# Designing against the glycine-rich tail of a YbaB/EbfC family protein

One residue from the end of the target's chain sits a phenylalanine, a broad aromatic surface at the edge of a site made mostly of methionine, leucine and glycine. The target is a YbaB/EbfC family DNA-binding protein from a Saprospirales bacterium, and the binder is an 86-residue minibinder.

Target sequence: MFGDLMARMEGAKVEVAEKLKNLIISKSDLNGWVKVELGGDRQIKDIHISQELIEKGEADLIEDILTNVLNDAMAEAAAKEKEIMEEMAGKVMPGGLGGLKGLFG

Starting binder sequence: SEIEEEVIELAEKLEKKMEKAIKYAKEASDIKYMLEFIEKLLKKVEKAEGKSEKEREEIAKEILKDLKEFENSPKFKELEEEAKNN

In silico complex, binder last:
């Protein structure tokens, strides 16, 4: 009984670690001028700025678009991480503390 | 024993509060915080397995303390209030 519950907890932890390790978030602005890619732990994997924006944009414009795309990507990464943790909770919480009855009851 | 009965009752009450708090949690770290507490308790319950009645009672006292501390912790009270208001 407890061995099964502890195995579920350990299995869920491994699954979460794998999903977070493989997490990739890709975001761009509406025009496709700036594209960013985030990995797990909110690490920036890539930033791409189009040649069109480089040729016609000023630094302020590029910085504004990049800031917006990065903030959008950070929000999605947080949502995905929460989704992954919710999935783990769903595997563990049913009967998570119920094992106390088997031992103390 | 009276302590073991109290542990069961408080744990069941707390688990229901945690399920609601997880449903309305805003960040992954909030959910992780609650799941780590469950893991801590499970490890203590595992230590009680196969022990004498006296040893199980001592572990039950430790678990009761942990349950009360977690339920009254500022972080969990905040999560509980967020769930209540959503």

That phenylalanine is the target's Phe104. In the starting design it was covered by Glu4, Val7 and Ile8 from the binder's first helix and by Ala60 and Ile63 from its third. The second helix ran along the rest of the site, from the target's Met85 past Met93 and Leu97 to Phe2 and Leu103. A few charges lay around this greasy core, notably the target's Glu10, Lys13, Lys82, Glu86 and Lys101.

Nothing here was measured in a laboratory: the structures are computed, and each effect was called from how favorably a structure prediction model rated the interface. Each trial changed the working design, meaning the best one so far.

## The methionine helix and the glycine turn

Trial 1 combined A28K and L35Y, both on the binder's second helix. Ala28 had rested on the target's Glu81, Lys82 and Met85, and Leu35 on Met88, Ala89 and Met93. In terms of binding the target, the pair presumably makes the binder far inferior to the working design, which stayed as it was. The model gave no trustworthy placement for either new side chain, so there are no contacts to interpret. A lysine near the target's Lys82 may have met like charge, but the two changes cannot be separated.

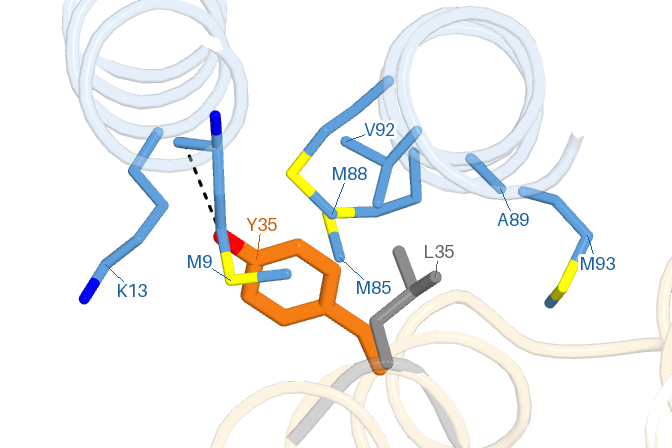
Close-up of L35Y near the target's Met88, Ala89 and Met93, with the old side chain in gray, the new one in orange and the target's residues in blue. Throughout, dashed lines are the polar contacts of just the one model drawn; the discussion ignores those that don't recur across predictions.

Trial 2 combined E15D and E27Q. Glu15, on the first helix, hydrogen-bonded through its side chain to the backbone of the target's Gly96 and packed against Leu97; Glu27, in the loop after that helix, only grazed Lys82. Per the model, the pair probably leaves recognition of the target intact, and it was not carried forward. Asp15 touched Gly96 and Leu97 and moved its hydrogen bond to the backbone of Leu97, while Gln27 still grazed Lys82. The likely reason is that a shorter acid can still serve the polar backbone of this turn.

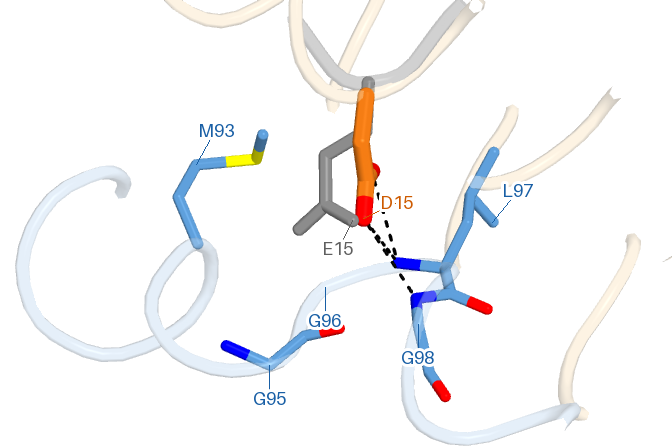
Close-up of E15D at the target's Gly96 and Leu97.

Trial 3 combined A11G and E15N on the first helix. Ala11 had packed on the target's Leu97, and Glu15 made the contacts just described. The double variant should bind the target more tightly than the working design, and it became the new one. Gly11 kept only light contact with Leu97 and Leu100. Asn15 packed on Gly96 and Leu97 and hydrogen-bonded to the backbone of Leu97. An uncharged polar side chain may suit this turn, though the gain cannot be assigned to either change alone.

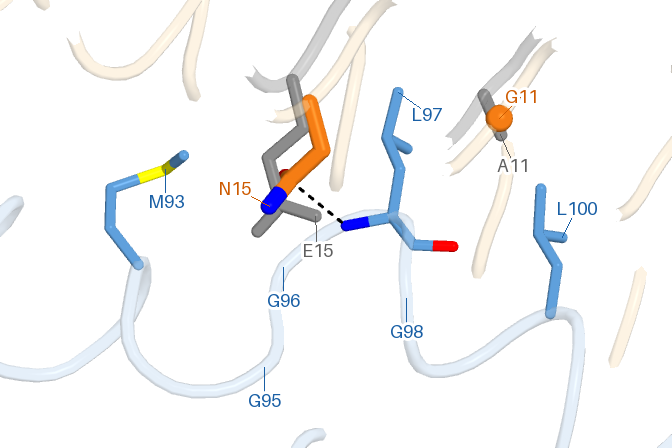
Close-up of A11G and E15N beside the target's Gly96, Leu97 and Leu100.

Trial 4 combined N15Y and A25K. Asn15 held the turn as above, and Ala25, in the loop, made a hydrogen bond from its own backbone to the target's Lys82. Given N15Y with A25K, the model would expect binding that is greatly diminished, and the working design was kept. Tyr15 packed on Met93, Gly96 and Leu97 but lost the hydrogen bond; Lys25 lost its bond too and merely brushed Lys82 and Glu86. Those two missing hydrogen bonds probably mattered, in a proportion that remains unknown.

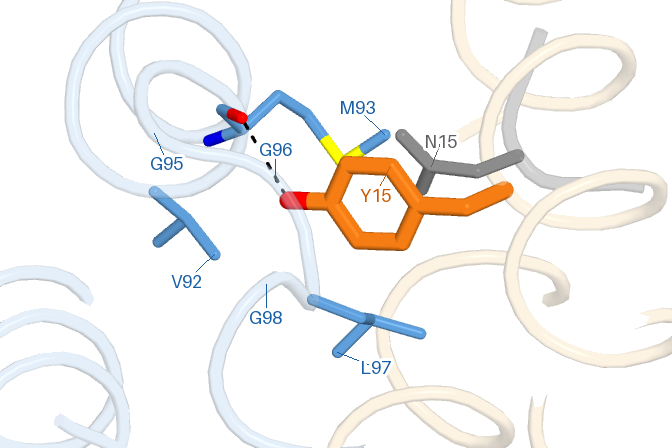
Close-up of N15Y at the target's Met93, Gly96 and Leu97.

Trial 5 was I31A, on the second helix, where Ile31 had packed on the target's Met85 and Glu86. In terms of binding the target, I31A presumably makes the binder far inferior to the working design, so Ile31 stayed. Ala31 had only slight contact with Met85, and neighboring Ala28 lost its packing on Lys82. The probable cause is the loss of hydrophobic bulk against the methionine.

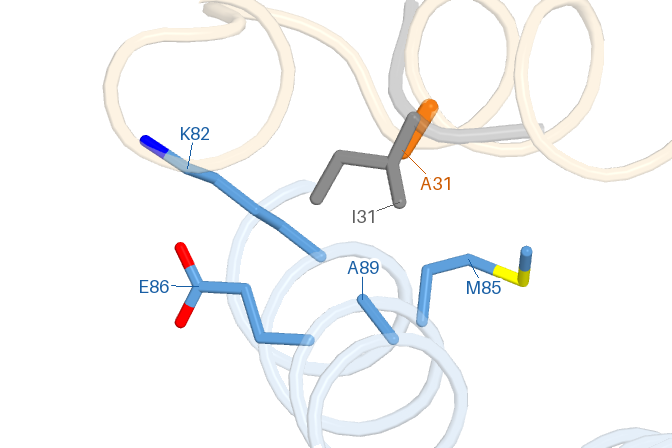
Close-up of I31A beside the target's Met85 and Glu86.

## Between the tail, Lys82 and the Met9 helix

Trial 6 was V7K, on the first helix. Val7 had packed on the target's Leu100 and Phe104. Per the model, V7K probably impairs recognition of the target, and it was dropped. Lys7 still lay on Phe104 but no longer on Leu100, and neighboring Glu4 and Ile8 both lost their contact with Phe104. A charged side chain is likely a poor match for this leucine and phenylalanine surface.

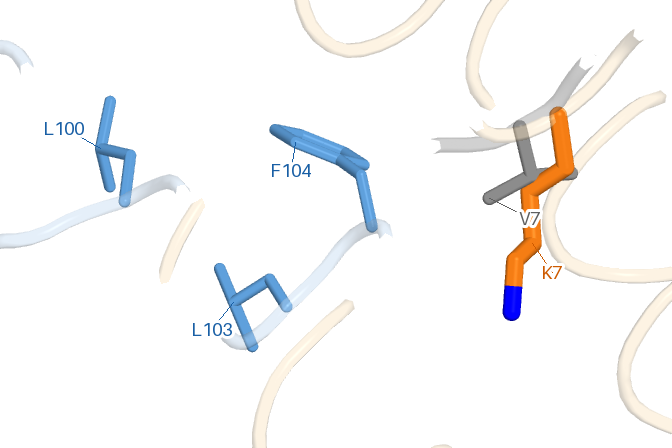
Close-up of V7K at the target's Leu100 and Phe104.

Trial 7 was E27S, in the loop, where Glu27 had only a marginal contact with the target's Lys82. The E27S variant should bind the target as well as the working design, which was left unchanged. Ser27 made the same marginal contact. With so little resting on this side chain, its charge and size presumably count for little.

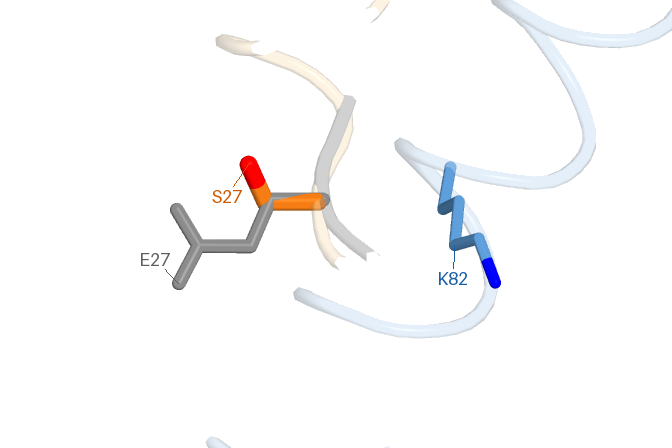
Close-up of E27S near the target's Lys82.

Trial 8 combined L35F and L41V on the second helix. Leu35 now packed on the target's Met88, Ala89 and Val92, and Leu41 on Leu97. Given L35F with L41V, the model would expect binding that is diminished, and neither was kept. Yet Phe35 touched more of the target, adding Met9 and Met93, and Val41 added Leu100. The contacts do not explain the result. Perhaps the larger aromatic ring fits less comfortably, but the pair leaves that open.

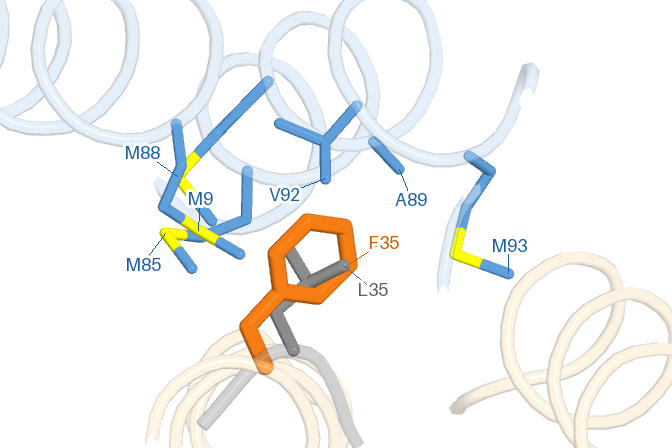
Close-up of L35F among the target's Met9, Met88, Ala89, Val92 and Met93.

Trial 9 was E39Y, on the same helix. Glu39 had packed on the target's Met9 and Lys13, forming a salt bridge with Lys13 while lying close to the like-charged Glu10. In terms of binding the target, E39Y presumably makes the binder on par with the working design, and Glu39 was retained. Tyr39 gave up the salt bridge, packed on Met6, Met9, Glu10 and Lys13, and hydrogen-bonded to Glu10. The new packing and hydrogen bond may have offset the lost charge pairing.

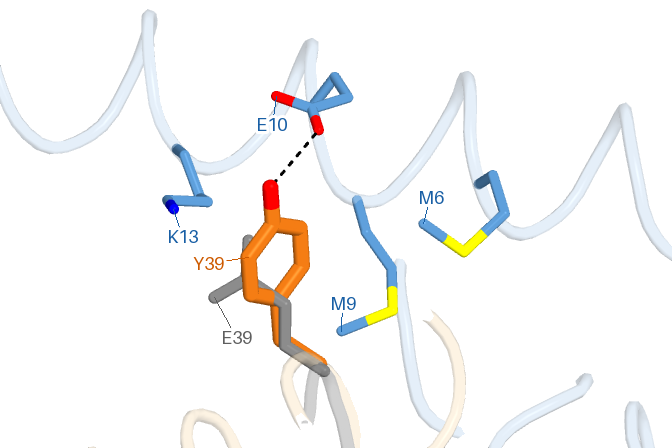
Close-up of E39Y with the target's Met6, Met9, Glu10 and Lys13.

Trial 10 was A28G, at the start of the second helix, where Ala28 had packed on the target's Glu81, Lys82 and Met85. Per the model, A28G probably leaves recognition of the target intact, and it was not carried forward. Gly28 had only faint contact with Lys82 and Met85. Alanine is already small, so little surface was there to lose.

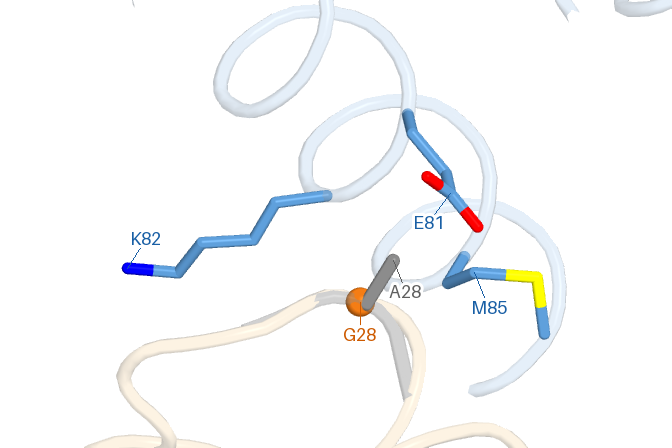
Close-up of A28G beside the target's Glu81, Lys82 and Met85.

## Around Leu100 and Phe104

Trial 11 was V45A, further along the second helix. Val45 had packed on the target's Phe2 and Leu103. The V45A variant should bind the target more tightly than the working design, and it took over that role. Ala45 itself made only light contact with Phe2, Leu100, Leu103 and Phe104, but the binder's Leu42 and Ile63 both gained packing on Leu100. A smaller side chain here may give its larger neighbors room to settle.

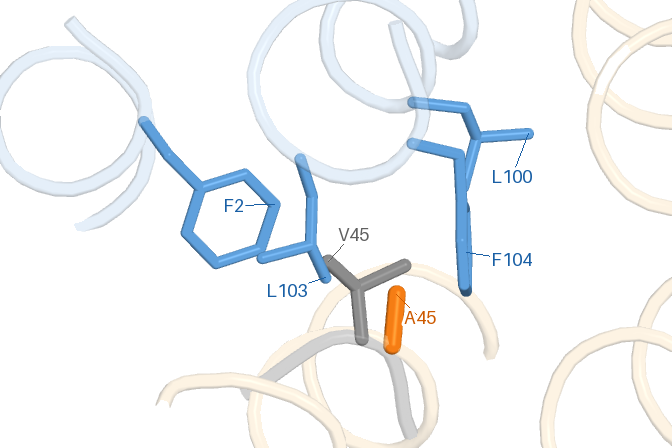
Close-up of V45A among the target's Phe2, Leu100, Leu103 and Phe104.

Trial 12 combined E4M, on the first helix, with A28G, now tested in the new background. Glu4 had packed on the target's Phe104, and Ala28 on Glu81, Lys82 and Met85. Given E4M with A28G, the model would expect binding that is unaltered, and neither was kept. Met4 still packed on Phe104, while Gly28 touched its three former partners only lightly. Methionine offers a hydrophobic surface to the phenylalanine, which may be why the swap was tolerated.

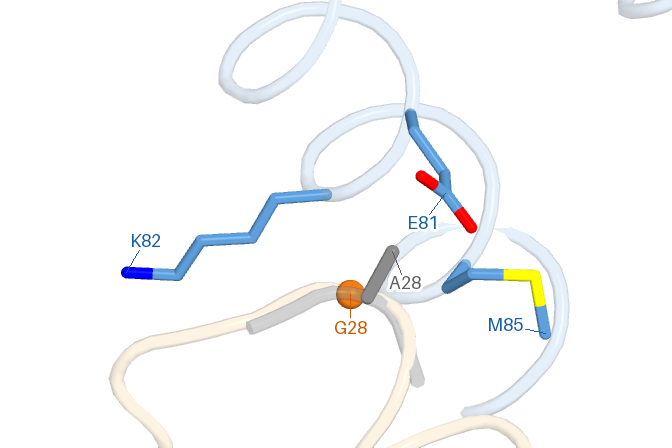
Close-up of A28G near the target's Glu81, Lys82 and Met85.

Trial 13 was E4M alone, again replacing a glutamate that lay on the target's Phe104. In terms of binding the target, E4M presumably makes the binder on par with the working design, so Glu4 remained. Met4 kept the contact with Phe104. One such contact, whether from a charged or a greasy side chain, seems to be all this position supplies.

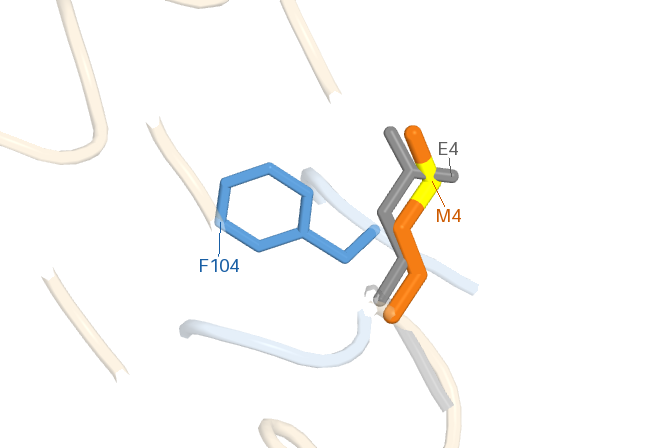
Close-up of E4M at the target's Phe104.

Trial 14 was I63Y, on the third helix, where Ile63 had packed on the target's Leu100 and Phe104. Per the model, I63Y probably impairs recognition of the target, and the change was rejected. Tyr63 kept both contacts and added Leu103, but the binder's Val7 and Leu42 lost Leu100, and Ala48 exchanged Phe104 for Leu103. The larger, more polar side chain may have disturbed its neighbors' packing.

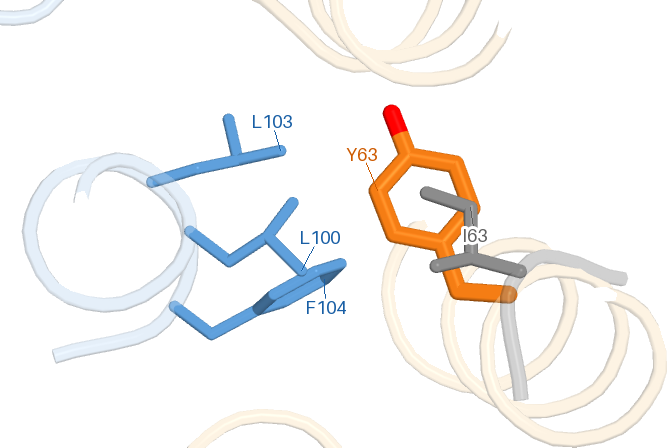
Close-up of I63Y with the target's Leu100, Leu103 and Phe104.

Trial 15 was L42E, on the second helix. Leu42 had packed on the target's Phe2, Leu5, Met6, Gly99 and Leu100. The L42E variant should bind the target less tightly than the working design, and Leu42 was kept. Glu42 held on to Phe2, Leu5 and Met6 but lost Gly99 and Leu100. A negative charge is probably unwelcome in such a hydrophobic pocket.

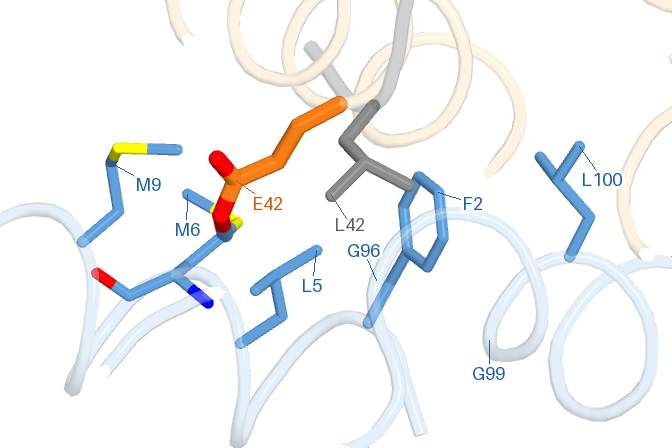
Close-up of L42E among the target's Phe2, Leu5, Met6, Gly99 and Leu100.

Trial 16 was I8V, on the first helix, where Ile8 had packed on the target's Lys101 and Phe104. Given I8V, the model would expect binding that is unaltered, and Ile8 stayed. Val8 packed on the same two residues, though neighboring Val7 lost Phe104. Valine is only slightly smaller and equally hydrophobic, which fits the small effect.

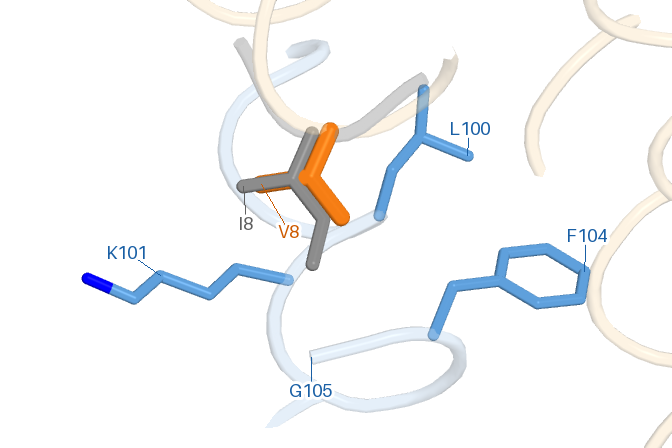
Close-up of I8V at the target's Lys101 and Phe104.

## Beside Met85

Trial 17 was K32Y, on the second helix, where Lys32 had packed on the target's Met85. In terms of binding the target, K32Y presumably makes the binder inferior to the working design, and Lys32 was retained. Tyr32 packed on the same methionine, so the contacts do not show why it fared worse.

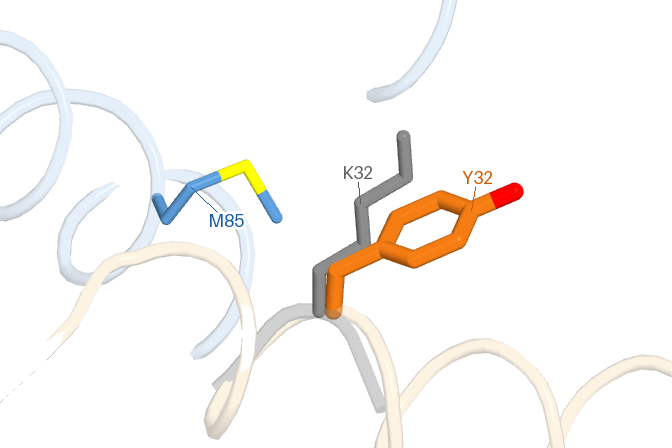
Close-up of K32Y against the target's Met85.

Trial 18 was I31G, returning to the isoleucine that packed on the target's Met85 and Glu86. Per the model, I31G probably impairs recognition of the target severely, and it was discarded. Gly31 barely reached Met85, and nearby contacts went too: Ile22 lost Ala89, and Ala28 lost Lys82. As with alanine here, the missing hydrophobic bulk is the likeliest cause.

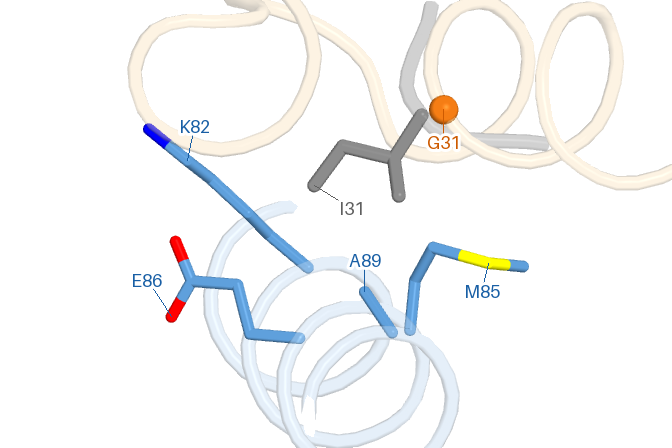
Close-up of I31G near the target's Met85 and Glu86.

The overall best was therefore the design from trial 11, carrying A11G, E15N and V45A. It is predicted to bind better than the starting design, through an interface modelled with confidence.

Final binder sequence: SEIEEEVIELGEKLNKKMEKAIKYAKEASDIKYMLEFIEKLLKKAEKAEGKSEKEREEIAKEILKDLKEFENSPKFKELEEEAKNN

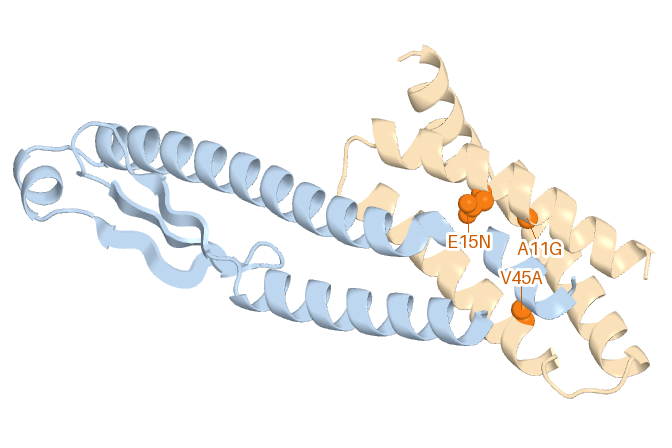
The whole final complex, with the target in pale blue, the binder in pale orange and the side chains that differ from the start as orange spheres.

## What this target wants from a binder

The predictions favor a greasy second helix. Its clearest anchor is position 31, where isoleucine covers the target's Met85 and both alanine and glycine were predicted to cost a great deal. Position 42 favors leucine over glutamate against Phe2, Leu5, Met6 and Leu100. Leucine also looks the safest choice at position 35, although both alternatives, tyrosine and phenylalanine, were tried only alongside other changes. At position 32, lysine was preferred to tyrosine for reasons the contacts do not reveal.

Around the target's Leu100 and Phe104, the predictions favor modest hydrophobic side chains: valine rather than lysine at position 7, isoleucine rather than tyrosine at position 63, and isoleucine or valine at position 8. Position 45 favors alanine over valine, a reminder that a smaller residue can help when its neighbors pack better.

At the target's glycine turn, a short polar side chain at position 15 that can hydrogen-bond to the backbone of Leu97 looks favorable. Asparagine came with the gain, but only together with glycine at position 11, so the credit is shared. Aspartate held level in its own pair, and tyrosine appeared in a pair that fared far worse.

Several positions seem forgiving: glutamate or methionine at 4, glutamate or serine at 27, alanine or glycine at 28, and glutamate or tyrosine at 39, where either can engage the charged residues near Met9.

What to avoid, on these predictions, is charge facing the leucine and phenylalanine surfaces, loss of bulk over Met85, and the assumption that a larger side chain with more contacts must bind better. L35F, in its pair, and I63Y both touched more of the target, yet neither was expected to improve binding.